How does a protein grip a surface where charged side chains, which are content in water, lie among aromatic rings, which favor burial? Covering the rings can pay, but a polar group covered along with them needs a new partner. This is the problem posed by a patch of helix, strand and loop on an autophagy-related protein from Steinernema, and our binder is a nanobody. Every structure here is computed, and every verdict on binding is drawn from those models without any measurement.

The target sequence, possibly one domain of the protein, is: MSSFTPFKKLHSLEKRKSLHEELTRNCPDSFPVICEKSSSSTMPHLVKPRFVVKGKLTVGNFIRHVRARLALTEEETIFVFVKNTIPQMTTTIGELYYKHAEEDGFLYMTYQEESVYGN

The starting nanobody is: EVQLVESGGGLVQAGESLRLSCAASGSLSFVRLWGWYRQPPGKQREGVAAILGRSLIVYAESVKGRFAISKANAKNTVYLQMNSLRPEDTAVYYCKVLTRGTPYWGQGTQVTVSS

Predicted starting complex, target first:
Amino acid sequence: MSSFTPFKKLHSLEKRKSLHEELTRNCPDSFPVICEKSSSSTMPHLVKPRFVVKGKLTVGNFIRHVRARLALTEEETIFVFVKNTIPQMTTTIGELYYKHAEEDGFLYMTYQEESVYGN
Amino acid sequence: EVQLVESGGGLVQAGESLRLSCAASGSLSFVRLWGWYRQPPGKQREGVAAILGRSLIVYAESVKGRFAISKANAKNTVYLQMNSLRPEDTAVYYCKVLTRGTPYWGQGTQVTVSS
Repeated sequence: MSSFTPFKKLHSLEKRKSLHEELTRNCPDSFPVICEKSSSSTMPHLVKPRFVVKGKLTVGNFIRHVRARLALTEEETIFVFVKNTIPQMTTTIGELYYKHAEEDGFLYMTYQEESVYGN
Repeated sequence: EVQLVESGGGLVQAGESLRLSCAASGSLSFVRLWGWYRQPPGKQREGVAAILGRSLIVYAESVKGRFAISKANAKNTVYLQMNSLRPEDTAVYYCKVLTRGTPYWGQGTQVTVSS
């Protein structure tokens, strides 16, 4: 059974800043995103929660990448949160990064399954 | 290290314009963000306008259509053109650059808009 450690617990602030530089050095229009399971979710953890995402990519299109990494079927729905708010699907990653990126240079998101009542 | 020097702030009447400048000294490589934040009196610092990566421009909703950010690579400087200023634009304006994974901030320049 693999264990899971949140990115912020796995790496110090200085290490996370170094990872920012490493991940984006050759990708000037891309921004690092950490997308991890919400603590209240029963979904599996992403094996690779780190993404390097073009700033012009919309949230809607980013969610397609998350779904692919989770191997979700077309019938399965997830929600993605930034600062406990669901962003509009047309918002770009660049806009979210500018508004919500943290001191370590990462934009943090969480994912969660659709509510049981939302059948 | 990188040093940022803001200039162009001041006292103006509502409806007037100001142009802020942020000149960088030191080595700039791998710039991910170069832009402006502001801190209104008694409030938290908030984003205003920034250039992300090479050319993606983002604005806060409250300034869209009134402010324009631009960059002069030869002068290692970014500008914020602020038109149709309103009293609520009153704030200390800070320049920020994110280079090689490290954020650097300027000292801030005061913009005061009287009604």

Numbering runs sequentially along each chain, with no antibody scheme, and mutations are always in the binder. At the start, its framework and second binding loop, CDR2, gather around the target's Tyr98, while CDR1 and CDR3 reach toward the helix bearing the target's Glu21 and Thr24. Each step mutates the running best and is compared with it.

What happens with glutamate in place of Phe30, tyrosine in place of Val58 and aspartate in place of Gly101? The variant is predicted to bind far worse. In the starting design, Phe30 in CDR1 rests on the target's Arg25, Val58 in CDR2 meets its Glu95 and Tyr98, and Gly101 in CDR3 skims its Glu21. Crowding or charge repulsion could be responsible, but the variant has no reliable pose to inspect.

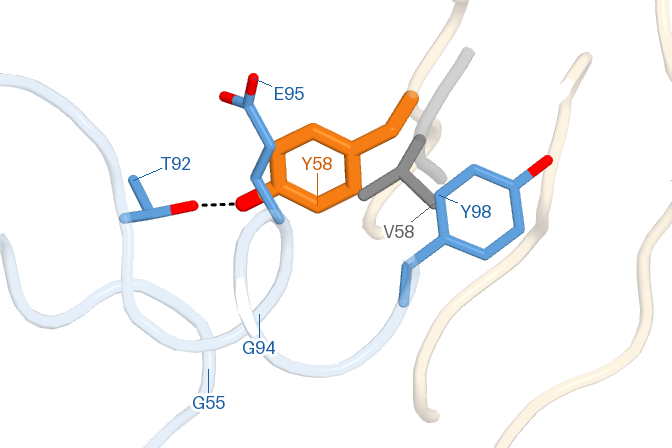
Tyrosine in place of Val58 near the target's Glu95 and Tyr98, with the old side chain gray, the new one orange and target residues blue. In every panel, a dashed line is a polar contact in that particular model; the description keeps to bonds found in a majority of the models.

What about arginine in place of Gly53 in CDR2 and phenylalanine in place of Leu98 in CDR3? Predicted binding is far worse. Gly53 grazes the target's Pro28, Asp29 and Phe31, and Leu98 leans on its Tyr97. Both replacements may need more room than exists, though the modelled complex is too uncertain to say.

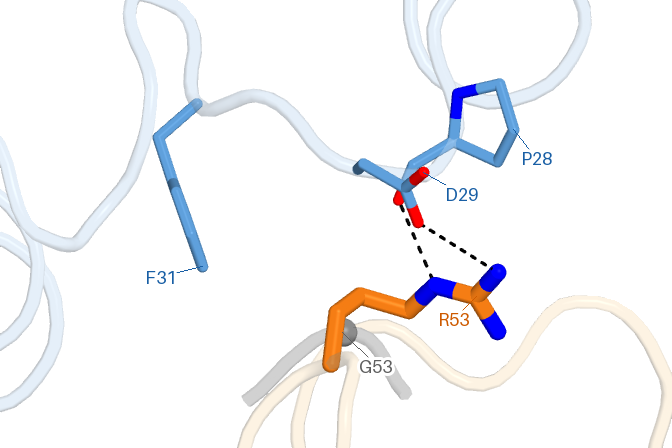
Arginine in place of Gly53, beside the target's Pro28, Asp29 and Phe31.

How does CDR2 take methionine in place of Leu52 and histidine in place of Leu56? This design is predicted to bind better and becomes the running best. Flexible Met52 keeps leucine's contacts with the target's Phe31 and Gly94 and also reaches its Tyr98. His56 stays against the target's Lys56 and adds a hydrogen bond to its Thr92, which leucine's side chain cannot make. Either gain could outweigh the binder's loss of some contacts at Arg54.

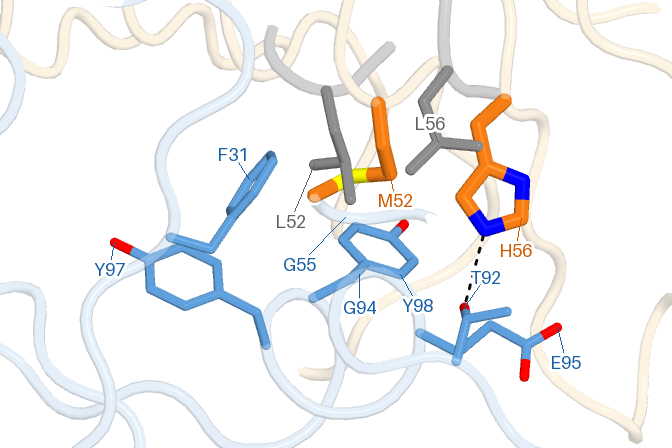
Methionine in place of Leu52 and histidine in place of Leu56, with the target's Phe31, Thr92, Gly94 and Tyr98.

What follows from methionine in place of Arg32 in CDR1 and proline in place of Arg100 in CDR3? The pair is predicted to bind far better, and both are carried forward. Arg32 makes hydrogen bonds to the target's His20, Thr24 and Tyr97; Met32 gives these up and lies against its His20, Thr24 and Phe31. Where Arg100 only brushes the surface, Pro100 settles on the target's Glu21, Thr24 and Arg25. Nonpolar packing may be worth more here than hydrogen bonds that require stripping water from a charge, though the mutations share the credit.

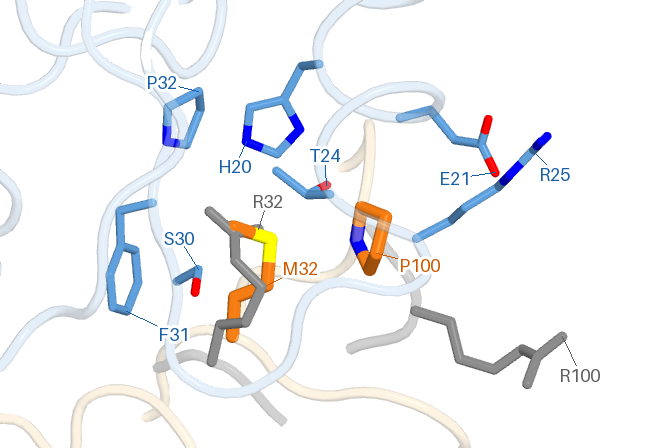
Methionine in place of Arg32 and proline in place of Arg100, with the target's His20, Glu21, Thr24, Arg25 and Phe31.

Now suppose we put phenylalanine in place of Ala50, glutamine in place of Gly53 and serine in place of Leu98? The prediction is far worse binding, with no dependable pose. Ala50 in CDR2 sits against the target's Tyr98, and Leu98 now covers its His20 and Tyr97. The step plausibly overfills the small positions while removing useful nonpolar surface.

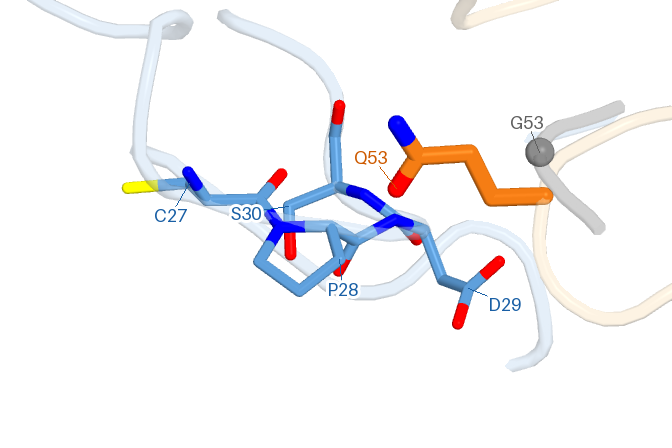
Glutamine in place of Gly53, laid onto the earlier design's pose near the target's Pro28 and Asp29.

What of leucine in place of Met52, glycine in place of Pro100 and asparagine in place of Thr102? This combination is predicted to bind far worse. Leu52 falls short of the target's Tyr98, Gly100 loses proline's packing on the helix, and Asn102 in CDR3 gains only a glancing touch on the target's Glu21. Glycine may also loosen a loop that proline stiffens.

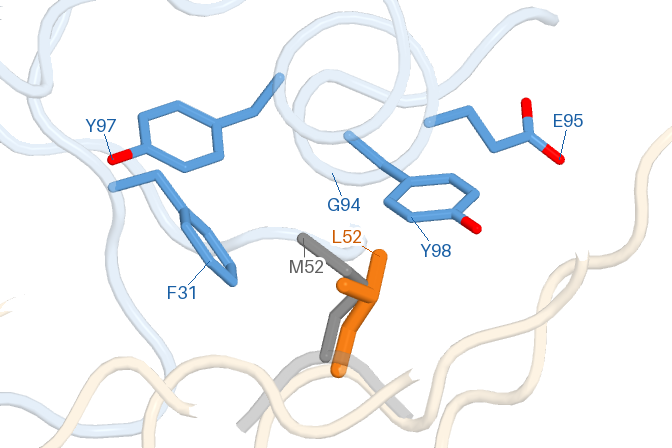
Leucine in place of Met52, with the target's Phe31, Gly94 and Tyr98.

How does the binder fare with aspartate in place of both Leu33 and Gly101? It is predicted to bind far worse, and no convincing complex emerges. Leu33 in CDR1 lies at the edge of the target's Tyr98, and the backbone of Gly101 now hydrogen-bonds to the target's His20. One new charge may be stranded beside a ring, and the other repelled by the target's Glu21.

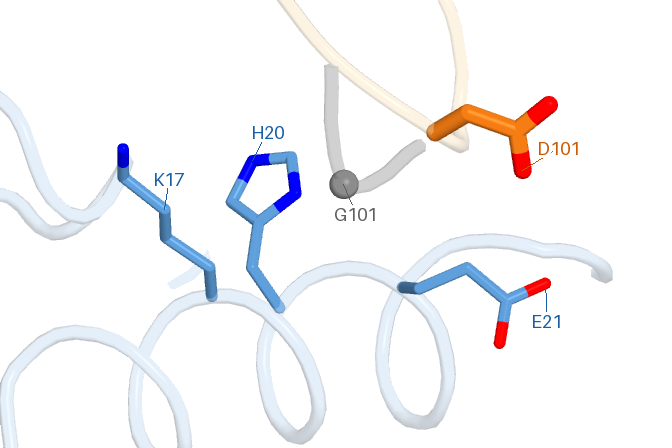
Aspartate in place of Gly101, laid onto the earlier design's pose by the target's Lys17, His20 and Glu21.

What does glutamine do in place of both Gly53 and Gly101? Binding is predicted to be far worse, again without a trustworthy pose. Glutamine is neutral, so added charge cannot explain this one. Glycine permits close approach and unusual backbone angles, and either site may depend on that.

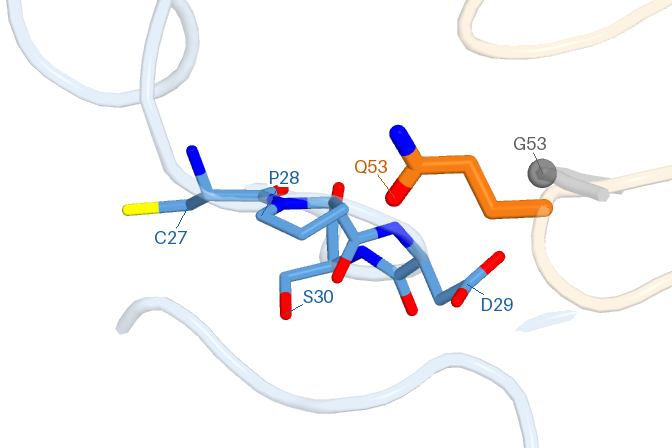
Glutamine in place of Gly53, overlaid on the earlier design's pose beside the target's Cys27, Pro28, Asp29 and Ser30.

And if CDR3 carries asparagine in place of Thr99 and arginine in place of Pro100? The models predict far worse binding. Asn99 loses threonine's faint contact with the target's His20, and the binder's Leu98 slips off that residue too. Arg100 merely skims the target's Glu21 and Arg25, suggesting that an opposite charge nearby is no substitute for proline's fit.

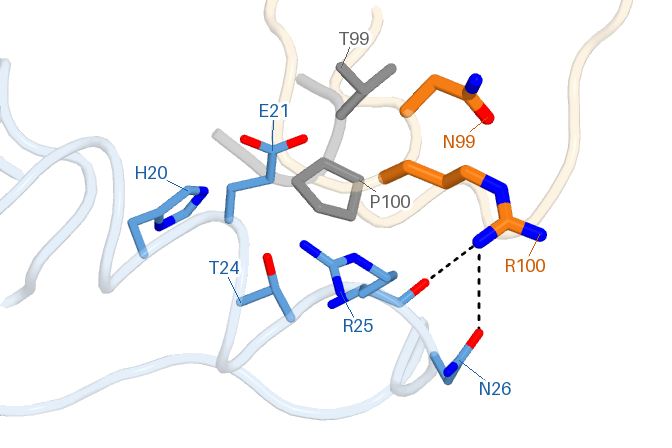
Arginine in place of Pro100 and asparagine in place of Thr99, with the target's His20, Glu21, Thr24 and Arg25.

Where do histidine in place of Arg54, isoleucine in place of Val58 and serine in place of Thr99 take us? This variant is predicted to bind worse. In CDR2, His54 keeps a backbone hydrogen bond to the target's Asp29 but loses arginine's packing there. Ile58 adds contact with the target's Gly94, yet the binder's His56 loses its bond to the target's Thr92, so one gain may displace another. Ser99 changes little.

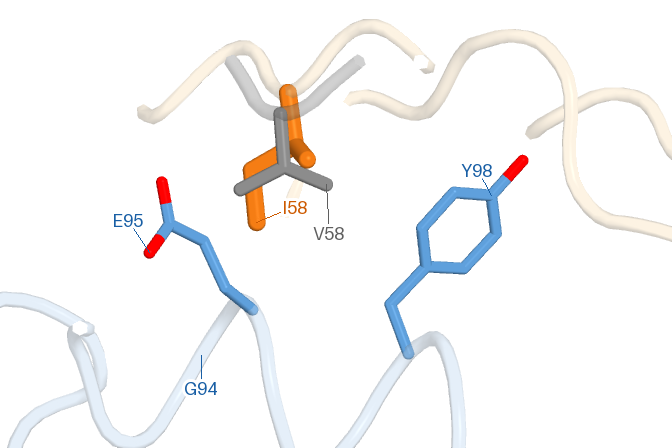
Isoleucine in place of Val58, with the target's Gly94, Glu95 and Tyr98.

What comes of aspartate in place of Leu98 and alanine in place of Pro100? Far worse binding is predicted. Asp98 abandons the target's His20 and Tyr97, and Ala100 retains only its Thr24. Both changes shrink the nonpolar face of CDR3, which probably explains the decline.

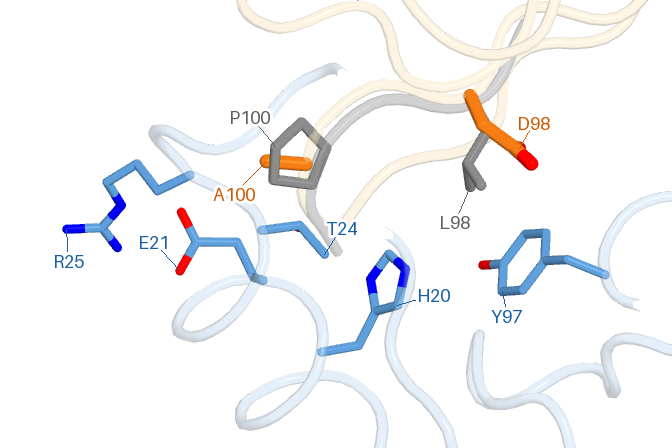
Alanine in place of Pro100 and aspartate in place of Leu98, with the target's His20, Thr24 and Tyr97.

How about proline in place of Ser55 and leucine in place of Pro100? The result is predicted to bind far worse and has no settled pose. Ser55 in CDR2 hardly touches the target's Lys56, but proline could distort that turn. Leu100 is nonpolar, yet lacks the ring that may shape CDR3 against the helix.

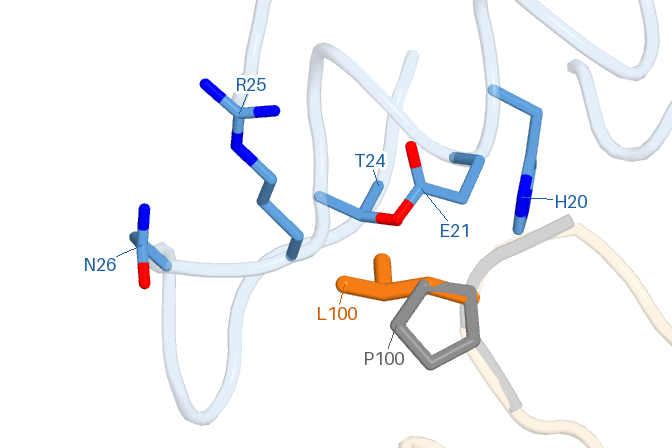
Leucine in place of Pro100, laid onto the earlier design's pose near the target's Glu21, Thr24 and Arg25.

What do we get with isoleucine in place of Phe30, tryptophan in place of His56 and asparagine in place of Val58? We get a design predicted to bind worse. Ile30 keeps the target's Pro28 but loses its Arg25, Trp56 spreads onto its Gly94 but drops the hydrogen bonds to Gly55 and Thr92, and Asn58 leaves its Glu95. The binder's backbone bonds to the target's Tyr98 also vanish, and fresh packing elsewhere apparently cannot compensate.

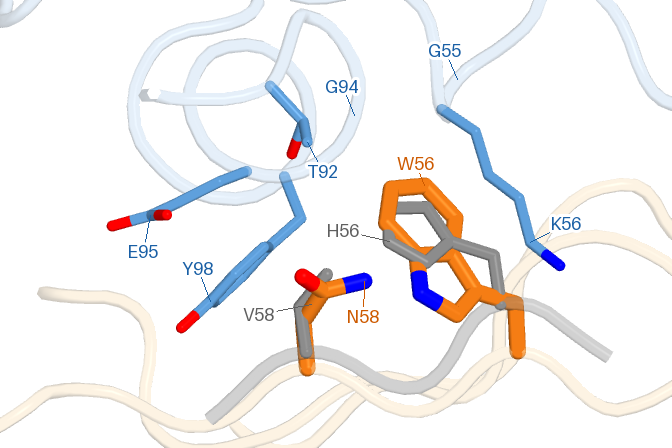
Tryptophan in place of His56 and asparagine in place of Val58, with the target's Gly55, Thr92, Glu95 and Tyr98.

What is the effect of arginine in place of Ser55 and leucine in place of Gly101? Predicted binding is worse. Arg55 finds no lasting partner, perhaps repelled by the target's Lys56. Leu101 rests on the target's Glu21, while the backbone bond to its His20 shifts to the binder's Pro100 and Leu98 loses contact there. The loop seems to move to make room.

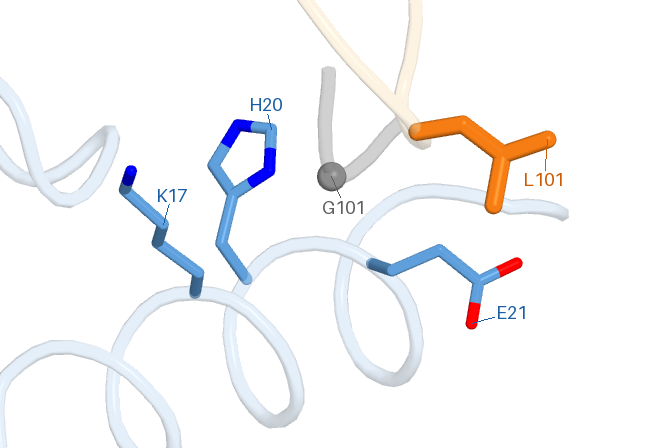
Leucine in place of Gly101, with the target's Lys17, His20 and Glu21.

How do tryptophan in place of Leu98 and serine in place of Thr99 compare? They are predicted to bind far worse. Trp98 keeps the target's Tyr97 and reaches its Ala101 and Gly105, but leaves its His20, which Ser99 still only grazes. Spanning the target's His20 and Tyr97 may matter more than total contact.

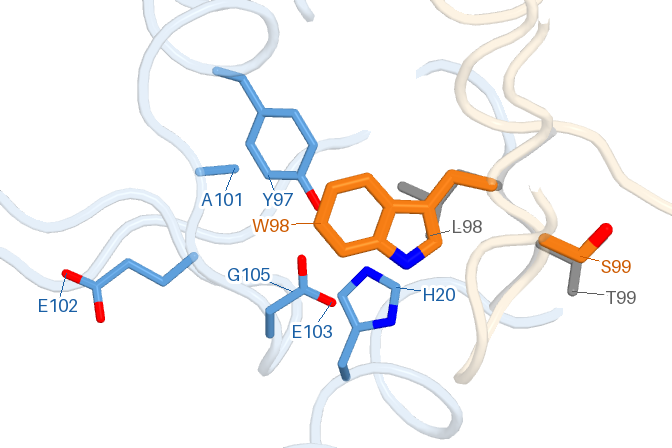
Tryptophan in place of Leu98 and serine in place of Thr99, with the target's His20, Tyr97, Ala101 and Gly105.

What happens with aspartate in place of Ala50 and phenylalanine in place of both Gly53 and Leu98? The variant is predicted to bind far worse. It cannot be placed reliably, but the earlier pose suggests a charge pressed against the target's Tyr98 and bulky rings where smaller residues fit.

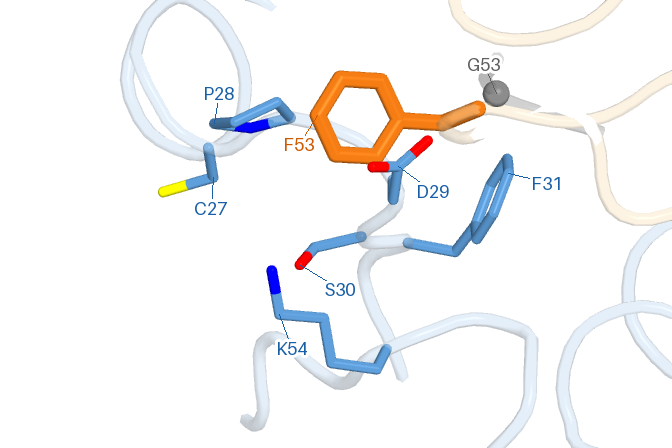
Phenylalanine in place of Gly53, laid onto the earlier design's pose by the target's Pro28, Asp29 and Phe31.

And lysine in place of His56 with histidine in place of Gly101? The models give far worse binding and no clear pose. Lys56 would trade a hydrogen-bonding ring for a positive charge beside the target's own Lys56, and His101 may crowd the approach to the target's His20.

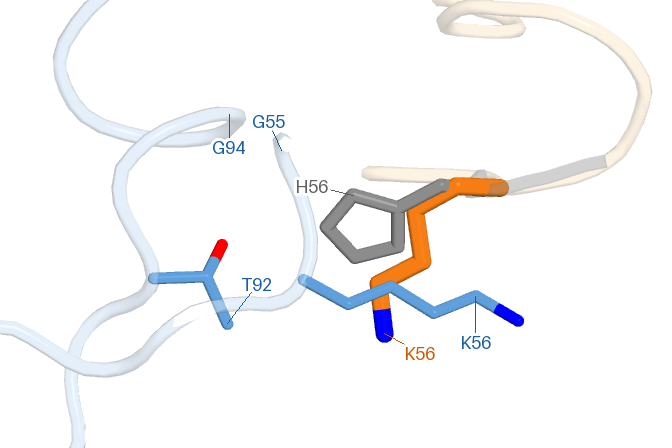
Lysine in place of His56, laid onto the earlier design's pose with the target's Gly55, Lys56 and Thr92.

What about aspartate in place of both Phe30 and Ser55, with histidine in place of Pro103? This design is predicted to bind better and becomes the running best. Asp30 exchanges packing on the target's Arg25 and Pro28 for a hydrogen bond to the backbone of its Asn26. Asp55 forms a salt bridge with the target's Lys56, despite the like charge of its nearby Asp29. In CDR3, His103 bonds to the backbone of the target's Glu103, where proline had no steady contact. Each polar group finds a partner, though we cannot apportion the gain.

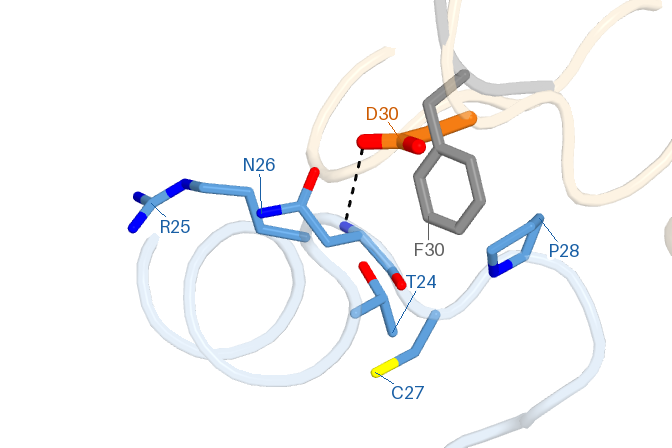
Aspartate in place of Phe30, with the target's Arg25, Asn26 and Pro28.

What do proline in place of Ala50 and asparagine in place of Gly101 bring? Binding is predicted to be far worse. Pro50 still touches the target's Tyr98, but the binder's Trp36 and Tyr37 lose their hydrogen bonds to it, perhaps because proline strains the neighboring framework. Asn101 leans on the target's Glu21 and cedes the bond with its His20 to the binder's Pro100.

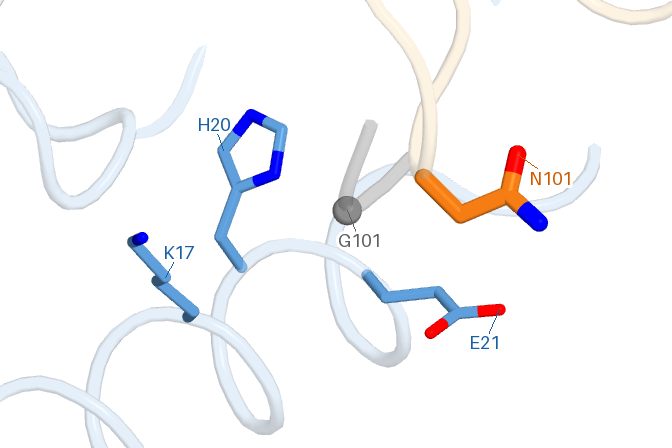
Asparagine in place of Gly101, with the target's Lys17, His20 and Glu21.

The best design overall therefore carries Asp30, Met32, Met52, Asp55, His56, Pro100 and His103, and is predicted to bind far better than the start, with a confidently modelled interface.

Its sequence is: EVQLVESGGGLVQAGESLRLSCAASGSLSDVMLWGWYRQPPGKQREGVAAIMGRDHIVYAESVKGRFAISKANAKNTVYLQMNSLRPEDTAVYYCKVLTPGTHYWGQGTQVTVSS

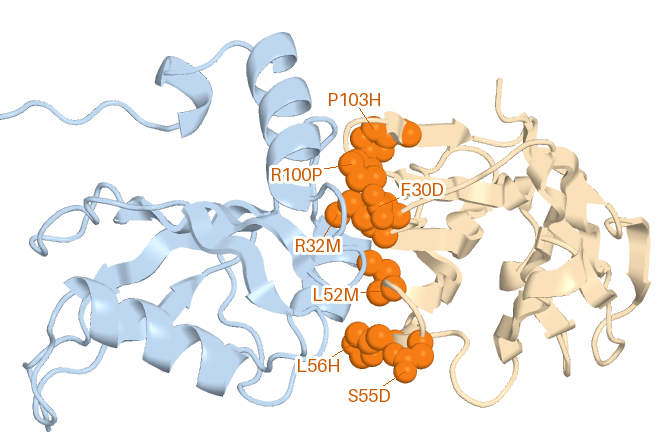
The whole final complex, with the target pale blue, the binder pale orange and side chains that differ from the start as orange spheres.

So what does this target want? Because mutations came in groups, we are reading patterns. The predictions favor enclosing the target's Tyr98 with the binder's small Ala50 and nonpolar Leu33, Met52 and Val58, while preserving hydrogen bonds from framework residues Trp36, Tyr37, Val48 and Ala49. Against the target's His20, Thr24 and Tyr97, they favor the binder's Met32, Leu98 and Pro100, where shape seems to count as much as greasiness. Around this core they favor polar side chains with partners: the binder's Arg54, Asp55 and His56 meet the target's Asp29, Lys56 and Thr92 respectively, and the binder's Asp30 and His103 reach target backbone. They disfavor positive charge facing the target's Lys56, any side chain tried at the binder's Gly53 or Gly101, and any replacement tried for its Ala50, Leu98 or Pro100.